Target, a DUF4352 domain-containing protein from Actinomycetes: MPDVSACKGLAAIALGMSALTACGSEPNETSPAPSDTSPSTSRTNTTTPGAPPGAKVLGTPRKGQPFTLTTTYTDTPEPTKLQITVTSVTCGKPLDKSVLAYAASSIGTSTPTPKPESGKQYCVVVLDTVNIGNREIIWDTTDTVSLNVGATRYTQSQDDANHAGDYGQYLASKGRTGPSFGLNPGSKGPAPGVFQIPAGSTPSTLWVTSGTAIETIDGIEPGYLVKLS
Starting binder, a nanobody: EVQLVESGGGLVQAGGSLRLSCAASGSTIENQKTGWYRQAPGKQRVVVASIKREDWTFYSNSVKGRFTISRDNAKNTVYLQMNSLKPEDTAVYYCWLITKKKGLYWGQGTQVTVSS

Here is the predicted structure of the unmutated complex.
């Protein structure tokens, strides 16, 4: 919908309709007050490994466990509610040749064979998303997610984010359109991410936010620290 | 109040070019996330191009190589240069802006029609 300033749940007509299954989402979210950080002290989560320094940790779900990003934008009181589940993290393999071929054929070029930076490996992350709110959602992993090895946070480079976009468009060609394409209320789809981390390392967590993975005008964006095994 | 006003749409023959503009007021566009979506008749609204902080750009595969997104911070304006237009580019084009203050804003849209 183009008019956000007066929005009262005005729905975009999103037809090309597949038979969307009703979401079985749970209305309850884990409150950030009882964080998974140490219960022996008051809230001193400013140094939680994998979270930006000073960031509020809203929860520590495991891979496969859903959590909800709720964002109230300053231009309207209607919040967005995006339910997210991290479904896969695959490291140490080349980028998917079908994805690369699809992207190349779409622009009439030969299929590339990208390689990670020396000493690095690719990790492809897939998050399943469900819009459980009343507003269209735009969200992608470009600058809202970091893949962490212990305390070290890895973000997507521009080239890697472009590869993640290629994954998203490939999945959309298979009927799996996600929030980077505008996700209407009740709709669902994947949000891919592509990262590089040191070769041979294993990522420990994924930091997931509703906005910038690093900061906002009000400080460091709060987020979820997803445990990856 | 933040407002986005699109202009530059119109009727053009296939193979032609158009330049869309999105003038922002009430907020700067410098170091903010902004971009373009389009909605073709009977279709879902889909991403066309975006420009992020530090001028990272993203293009959908259907427009990559033909369209260029840019911004002019002094004019507080985002542009979409559309070359080699095809009938399938016919749509209403919307600009959007996400500010560091968690503002999400949309323009009213501008019609682009590409005739064969």
């Amino acid at each position: 919908m183009p008019d956000v300033s007066a929005c009262k749940g005005l729905a975009a007509i999103a037809l090309g309709m597949s038979a969307l299954t009703a979401c079985g989402s749970e209305p309850n979210e884990t409150s950030p007050a009882p964080s998974d950080t140490s219960p022996s002290t008051s809230r001193t989560n400013t140094t939680t490994p994998g979270a930006p320094p000073g960031a509020k940790v809203l929860g520590t779900p495991r891979k496969g466990q859903p959590f909800t990003l709720t964002t109230t934008y300053t231009d309207t009181p209607e919040p967005t509610k995006l339910q997210i589940t991290v479904t896969s993290v695959t490291c140490g393999k080349p980028l998917d040749k079908s994805v690369l071929a699809y992207a190349a054929s779409s622009i009439g070029t030969s299929t590339p064979t990208p390689k990670p930076e020396s000493g690095k490996q690719y990790c492809v992350v897939v998050l399943d998303t469900v819009n459980i709110g009343n507003r269209e959602i735009i969200w992608d992993t470009t600058d809202t997610v970091s893949l962490n090895v212990g305390a070290t946070r890895y973000t997507q480079s521009q080239d890697d984010a472009n590869h993640a976009g290629d994954y998203g468009q490939y999945l959309a060609s298979k009927g799996r359109t996600g929030p980077s394409f505008g996700l209407n209320p009740g709709s669902k789809g994947p949000a891919p991410g592509v990262f590089q981390i040191p070769a041979g390392s294993t990522p420990s967590t994924l930091w997931v936010t509703s906005g910038t993975a690093i900061e906002t005008i009000d400080g460091i964006e709060p987020g979820y620290l997803v445990k990856l095994s | 109040e933040v407002q986005l006003v699109e202009s530059g749409g119109g009727l053009v023959q296939a193979g032609g070019s158009l330049r869309l503009s999105c003038a922002a007021s009430g907020s700067t566009i410098e170091n903010q996330k902004t971009g373009w979506y389009r909605q073709a008749p009977g279709k879902q609204r889909v991403v066309v191009a975006s420009i992020k902080r530090e001028d990272w750009t993203f293009y959908s595969n259907s427009v990559k190589g033909r369209f260029t997104i840019s911004r002019d911070n002094a004019k507080n304006t985002v542009y979409l240069q559309m070359n080699s237009l095809k009938p399938e580019d016919t749509a209403v084009y919307y600009c959007w802006l996400i500010t560091k203050k968690k503002g999400l804003y949309w323009g009213q849209g501008t019609q682009v029609t590409v005739s064969s």

Residues in both chains were numbered sequentially along the sequences shown. Every structure and every gain or loss described here was computed by a structure prediction model, and none has been confirmed by experiment.

The modelled site on the target combined helical stretches, including Ser106, Gln158, Gly165, Asp166, Gln169 and Phe181, with loops around Thr74, Ile138 to Thr144 and Thr212. It offered acidic residues beside greasy ones. In the starting binder, Lys33 (CDR1), Lys52 (CDR2) and Lys64 (framework) formed salt bridges with target Asp143, Asp140 and Asp166. Framework Tyr37 lay against Ile138 and Phe181, and CDR2 Trp56 covered Thr142, Ser157 and Gln158. CDR3 ran along Tyr73, Thr74 and Asp75. This binder was the first parent sequence.

With lysine 100 to tryptophan in place, in CDR3, binding to the target was predicted to be about the same as for the parent sequence, which was kept. Lys100 had made a backbone-to-backbone hydrogen bond with target Ile217. Trp100 instead laid its ring system against Thr216 and Ile217, and the pose shifted. The new aromatic contact may simply have offset the lost hydrogen bond.

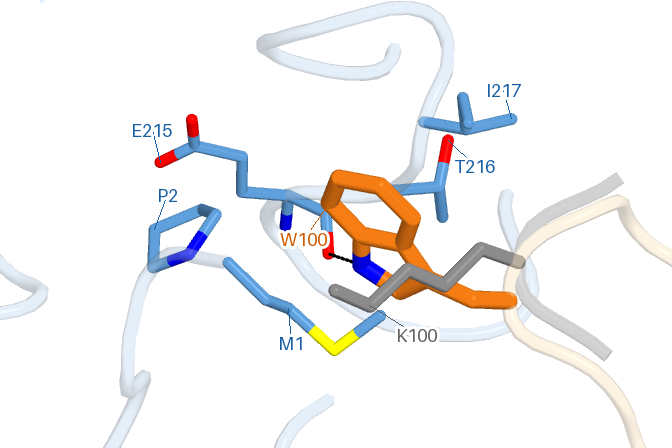
Close-up of lysine 100 to tryptophan, with the old side chain in gray, the new one in orange and target residues including Glu215, Thr216 and Ile217 in blue. Here and below, any dashes link polar atoms that lie close in one sampled model; the discussion ignores those that don't recur across predictions.

With lysine 102 to glutamine and leucine 104 to asparagine in place, both in CDR3, predicted binding fell, and the parent sequence stayed as it was. Lys102 had formed a salt bridge with target Glu221 and a backbone hydrogen bond with Thr74. Gln102 still met Tyr73 and its side chain bonded to the backbone of Thr212, but it carried no charge to pair with Glu221. Leu104 had rested on Tyr73, where Asn104 made only slight contact. The lost charge pairing and the polar replacement for leucine both fit the decline, though their shares could not be separated.

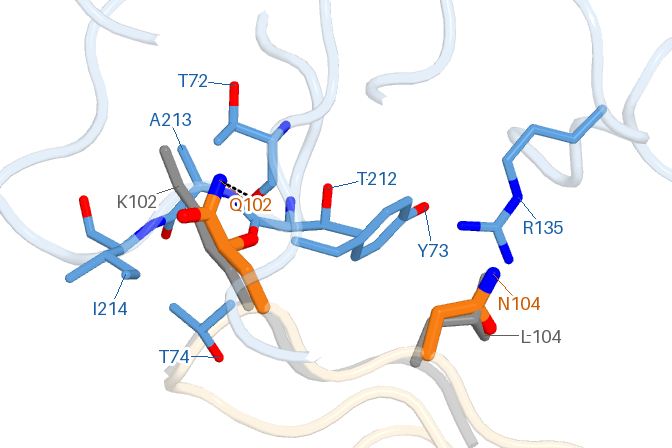
Close-up of lysine 102 to glutamine and leucine 104 to asparagine, with target residues including Tyr73, Thr74, Arg135 and Thr212.

The affinity predicted for glycine 103 to arginine with leucine 104 to isoleucine, neighbors in CDR3, trailed that of the parent sequence by a wide margin, and neither mutation was carried forward. Gly103 had lightly touched target Tyr73, Thr74 and Asp75, and Leu104 had rested on Tyr73. The model could not place either new residue reliably, so the contacts gave no dependable explanation.

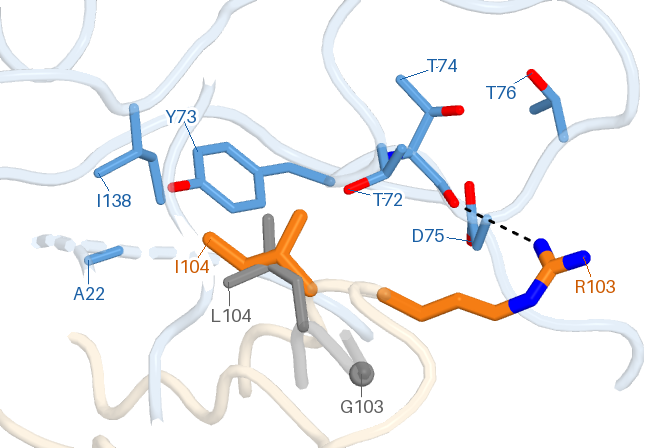
Close-up of glycine 103 to arginine and leucine 104 to isoleucine, with target residues including Tyr73, Thr74, Asp75 and Ile138.

With phenylalanine 58 to leucine in CDR2 and leucine 104 to phenylalanine in CDR3, binding to the target was predicted to be weaker than for the parent sequence, which was retained. Phe58 had covered target Gly165, whereas Leu58 only brushed Asp140. Phe104 kept the contact with Tyr73. The Tyr37 side chain also lost its hydrogen bond to the backbone of Gly182. The smaller, non-aromatic Leu58 may have left Gly165 uncovered, but the pair was not tested separately.

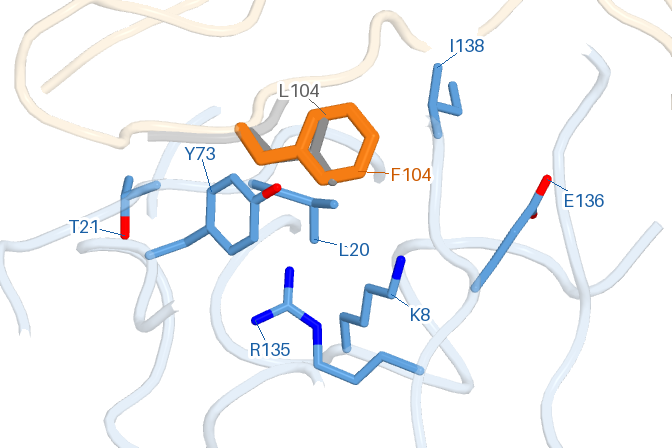
Close-up of leucine 104 to phenylalanine, with target residues including Tyr73, Arg135, Glu136 and Ile138.

With glutamate 54 to asparagine in CDR2 and lysine 100 to serine in CDR3, predicted binding rose, and this design became the parent sequence. Residue 54 had no steady target contact before or after. Ser100 exchanged the backbone hydrogen bond with Ile217 for contact with Thr216. Elsewhere, Lys52 reached Thr142, Arg53 reached Ala213 and Trp96 reached Ile138. Removing a negative charge from a loop that meets an acidic surface may have helped, but the two mutations could not be credited separately.

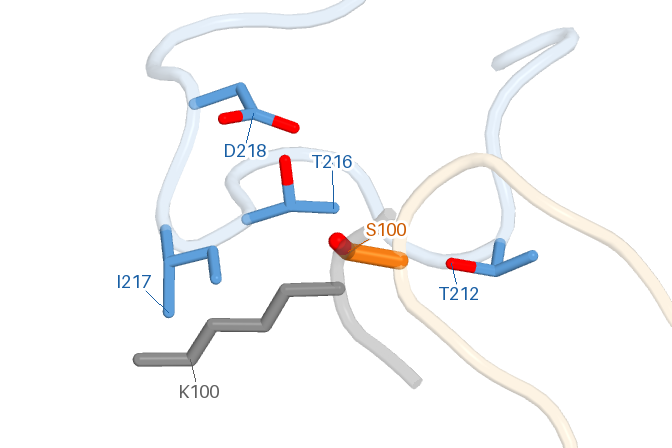
Close-up of lysine 100 to serine, with target residues Thr212, Thr216, Ile217 and Asp218.

The affinity predicted for tyrosine 59 to leucine in CDR2 with glycine 103 to serine in CDR3 trailed that of the parent sequence by a wide margin, and the parent was kept. Leu59 retained the backbone hydrogen bond to target Gln169, and Ser103 gained a hydrogen bond to Thr74. However, the pose shifted: Tyr37 lost Phe181 and its bond to the backbone of Gly182, and Lys52 lost Thr142. Those losses away from the mutated positions probably outweighed the new polar contact.

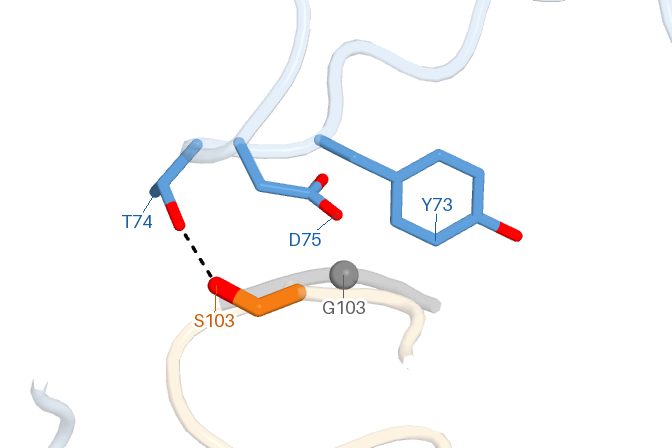
Close-up of glycine 103 to serine, with the old binder laid onto the new pose and target residues Tyr73, Thr74 and Asp75.

With isoleucine 98 to valine and lysine 101 to arginine in place, both in CDR3, binding to the target was predicted to be weaker than for the parent sequence, which remained in use. Ile98 had touched target Ile138 and Thr212; the shorter Val98 kept only Thr212. Lys101 had paired with Asp218, but Arg101 made only light contact there despite having the same charge. Losing greasy contact and a salt bridge together fits the result.

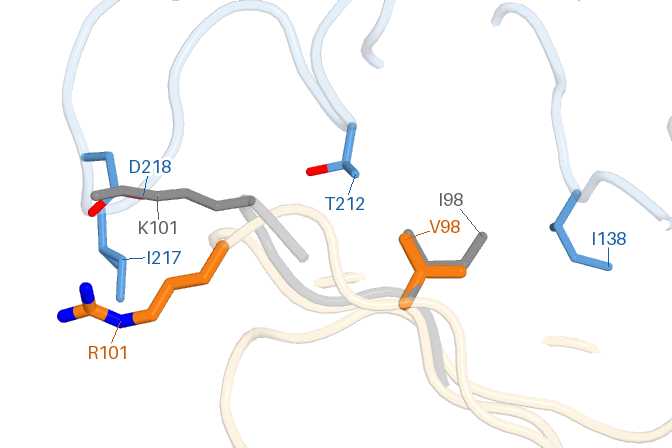
Close-up of isoleucine 98 to valine and lysine 101 to arginine, with target residues Ile138, Thr212, Ile217 and Asp218.

With arginine 53 to lysine and tryptophan 56 to leucine in place, both in CDR2, predicted binding fell, and the parent sequence did not change. Arg53 had touched target Ala213; the Lys53 side chain moved to Glu215 and bonded to its backbone. Trp56 had spanned Thr142, Ser157 and Gln158, while Leu56 kept only Gln158. The pose shift also cost the salt bridge between Arg45 and target Glu136 and the contacts of Tyr37 with Phe181 and Gly182. Losing that charge pair may have contributed.

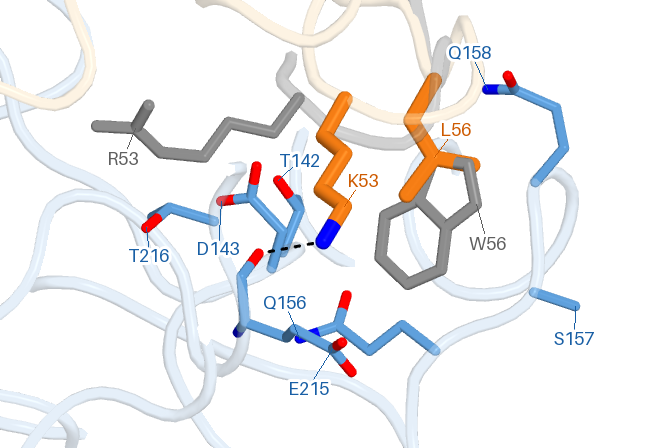
Close-up of arginine 53 to lysine and tryptophan 56 to leucine, with the old binder laid onto the new pose and target residues including Thr142, Ser157, Gln158 and Glu215.

The affinity predicted for isoleucine 98 to valine with serine 100 to glycine, both in CDR3, trailed that of the parent sequence by a wide margin, and the parent was kept. Val98 again lost target Ile138 while holding Thr212. Ser100 had touched Thr216; Gly100 formed a backbone hydrogen bond to Thr212 instead. The smaller side chains probably filled the site less well, though neither mutation was isolated.

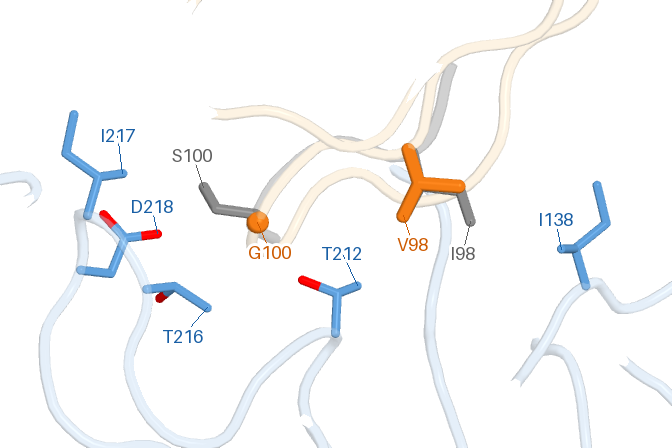
Close-up of isoleucine 98 to valine and serine 100 to glycine, with target residues including Ile138, Thr212 and Thr216.

With threonine 57 to glycine and tyrosine 59 to asparagine in place, both in CDR2, binding to the target was predicted to be far weaker than for the parent sequence, which stayed. Gly57 gained a backbone hydrogen bond to target Gln158, but Asn59 lost the one that Tyr59 had made to Gln169. Tyr37 also lost Ile138, Phe181 and its bond to the backbone of Gly182. The loss of this aromatic contact probably mattered more than the single bond gained.

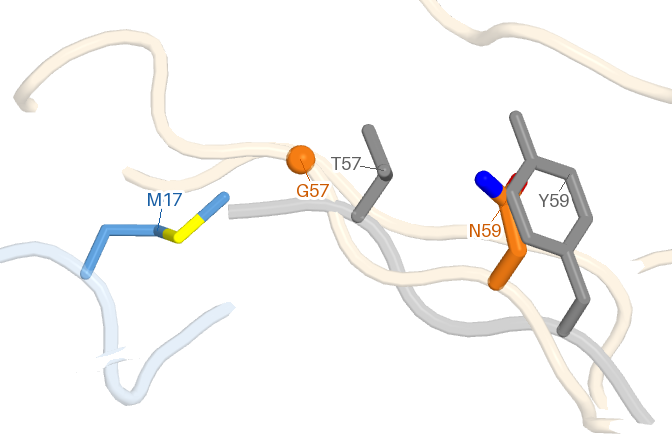
Close-up of threonine 57 to glycine and tyrosine 59 to asparagine, with target residue Met17.

With tyrosine 105 to lysine in place, in CDR3, predicted binding rose, and the mutation was carried into the parent sequence. Tyr105 had lain against target Asp75 and bonded to Thr74. Lys105 formed a salt bridge with Asp75, although it also sat near the like-charged Arg135. Lys101 gained backbone hydrogen bonds with Thr74, and Lys102 gained contact with Asp75. The opposite charge facing Asp75 plausibly accounts for the gain.

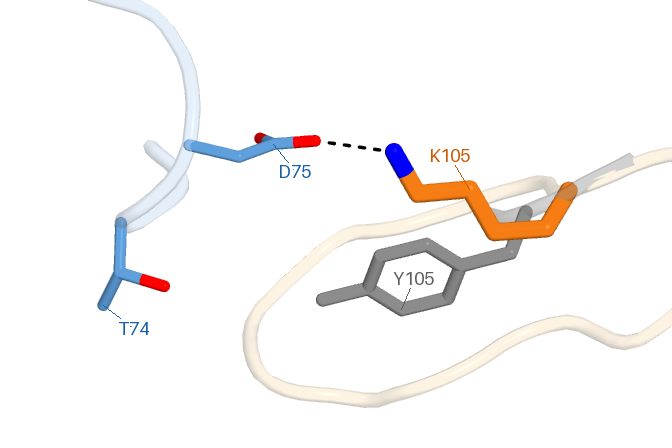
Close-up of tyrosine 105 to lysine, with target residues Thr74 and Asp75.

The affinity predicted for arginine 53 to serine in CDR2 with lysine 101 to serine in CDR3 trailed that of the parent sequence by a wide margin, so neither was retained. Arg53 had reached target Ala213 and Thr216; Ser53 only grazed Asp143. The backbone hydrogen bonds of Lys101 with Thr74 disappeared, leaving Ser101 in slight contact with Thr74 and Ile214. Serine was probably too short to replace the reach of arginine, but the separate contributions remained unknown.

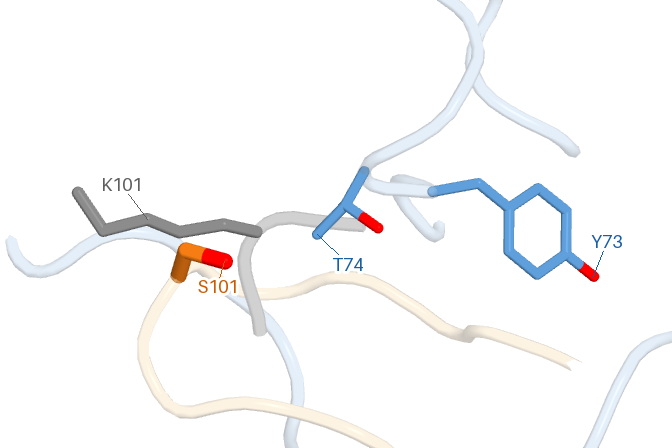
Close-up of lysine 101 to serine, with target residues Tyr73 and Thr74.

With tyrosine 59 to lysine in CDR2 and lysine 102 to glycine in CDR3, binding to the target was predicted to be far weaker than for the parent sequence, which was unchanged. Lys59 no longer made the backbone hydrogen bond to target Gln169. Lys102 had touched Asp75 and made a backbone hydrogen bond to Arg135; Gly102 only skimmed Tyr73. Having no side chain, glycine could not replace the contact with Asp75, which may explain part of the loss.

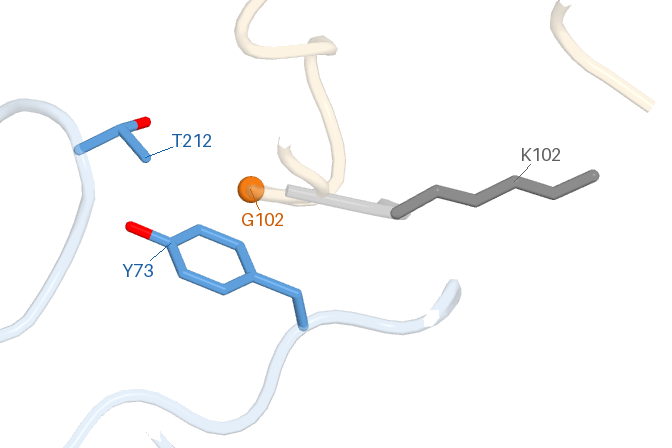
Close-up of lysine 102 to glycine, with the old binder laid onto the new pose and target residues Tyr73 and Thr212.

With tryptophan 56 to isoleucine in CDR2 and lysine 105 to asparagine in CDR3, predicted binding rose, and this design became the parent sequence. Ile56 kept target Thr142, Ser157 and Gln158 but gave up Gln156 and Ala161. Asn105 made no steady contact, ending both the salt bridge with Asp75 and the closeness to Arg135. Lys52 gained contact with Asp143, and Arg53 and Thr57 gained backbone hydrogen bonds to Asp143 and Gln158. These new CDR2 contacts may have repaid the losses, but the mutations were not separated.

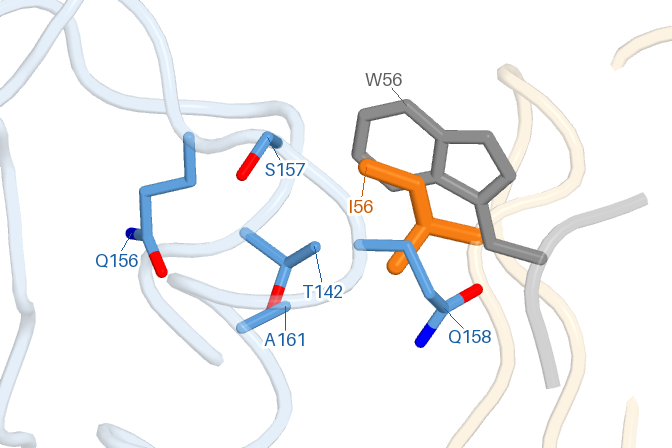
Close-up of tryptophan 56 to isoleucine, with target residues Thr142, Gln156, Ser157, Gln158 and Ala161.

The affinity predicted for leucine 104 to isoleucine, in CDR3, trailed that of the parent sequence, which was kept. Ile104 still met target Glu136 and Ile138 and added Ile137, so local contact was not lost. Instead, the pose shifted, and Arg45 lost its salt bridge with Glu136 while Lys101 lost a backbone hydrogen bond with Asp75. Since the two side chains are equally greasy, the difference in branching may have favored a less suitable pose.

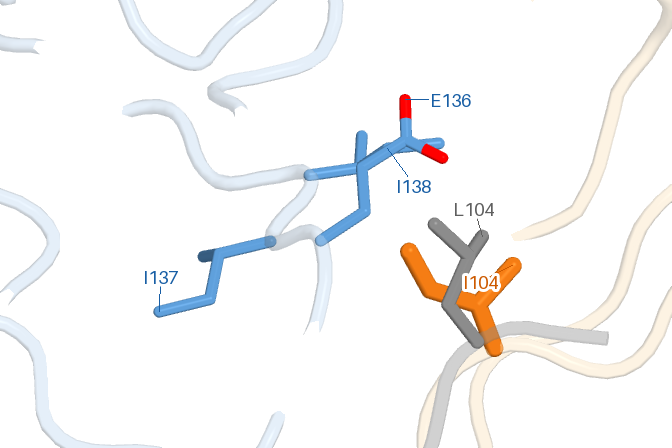
Close-up of leucine 104 to isoleucine, with target residues Glu136, Ile137 and Ile138.

The best design overall was therefore the parent sequence at this point, with asparagine 54, isoleucine 56, serine 100 and asparagine 105. It was predicted to bind far more strongly than the starting binder, and its modelled interface was confident.

Final binder: EVQLVESGGGLVQAGGSLRLSCAASGSTIENQKTGWYRQAPGKQRVVVASIKRNDITFYSNSVKGRFTISRDNAKNTVYLQMNSLKPEDTAVYYCWLITSKKGLNWGQGTQVTVSS

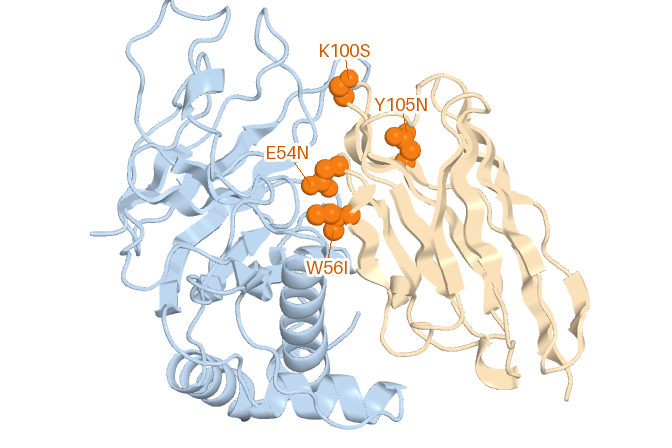
The whole final complex, with the target in pale blue, the binder in pale orange and the side chains that differ from the starting binder as orange spheres.

The predictions favored a binder that set positive charge against the target's acidic residues: Lys33 and Lys52 toward Asp140 and Asp143, Arg53 toward Asp143 and Glu221, Lys64 toward Asp166 and Arg45 toward Glu136. Position 53 appeared to need arginine, since lysine and serine both accompanied losses, though never alone.

Greasy and aromatic side chains suited the ground between these charges. Tyr37, Trp96, Ile98, Leu104 and Trp106 gathered around Ile138, with Tyr37 and Val47 also meeting Phe181. Leucine was the safest choice at 104: isoleucine alone was worse, and asparagine and phenylalanine lost in combinations. Shortening Ile98 to valine lost both times, again with a partner mutation. At 56, isoleucine was part of a gain and leucine part of a loss, so size alone did not settle the choice.

Phe58 and Tyr59 were best left in place, although no replacement there was tested alone. In CDR3, Lys101 and Lys102 supplied backbone hydrogen bonds to Thr74, Asp75 and Arg135, and every replacement tried at either position accompanied a loss. Position 105 was more tolerant: lysine improved on tyrosine by itself, and asparagine then served in a better design. The predictions advised against bulk or polarity at Gly103, where arginine and serine both came with large losses, and against any mutation that pulled Tyr37 from its pocket, even when it added a contact of its own.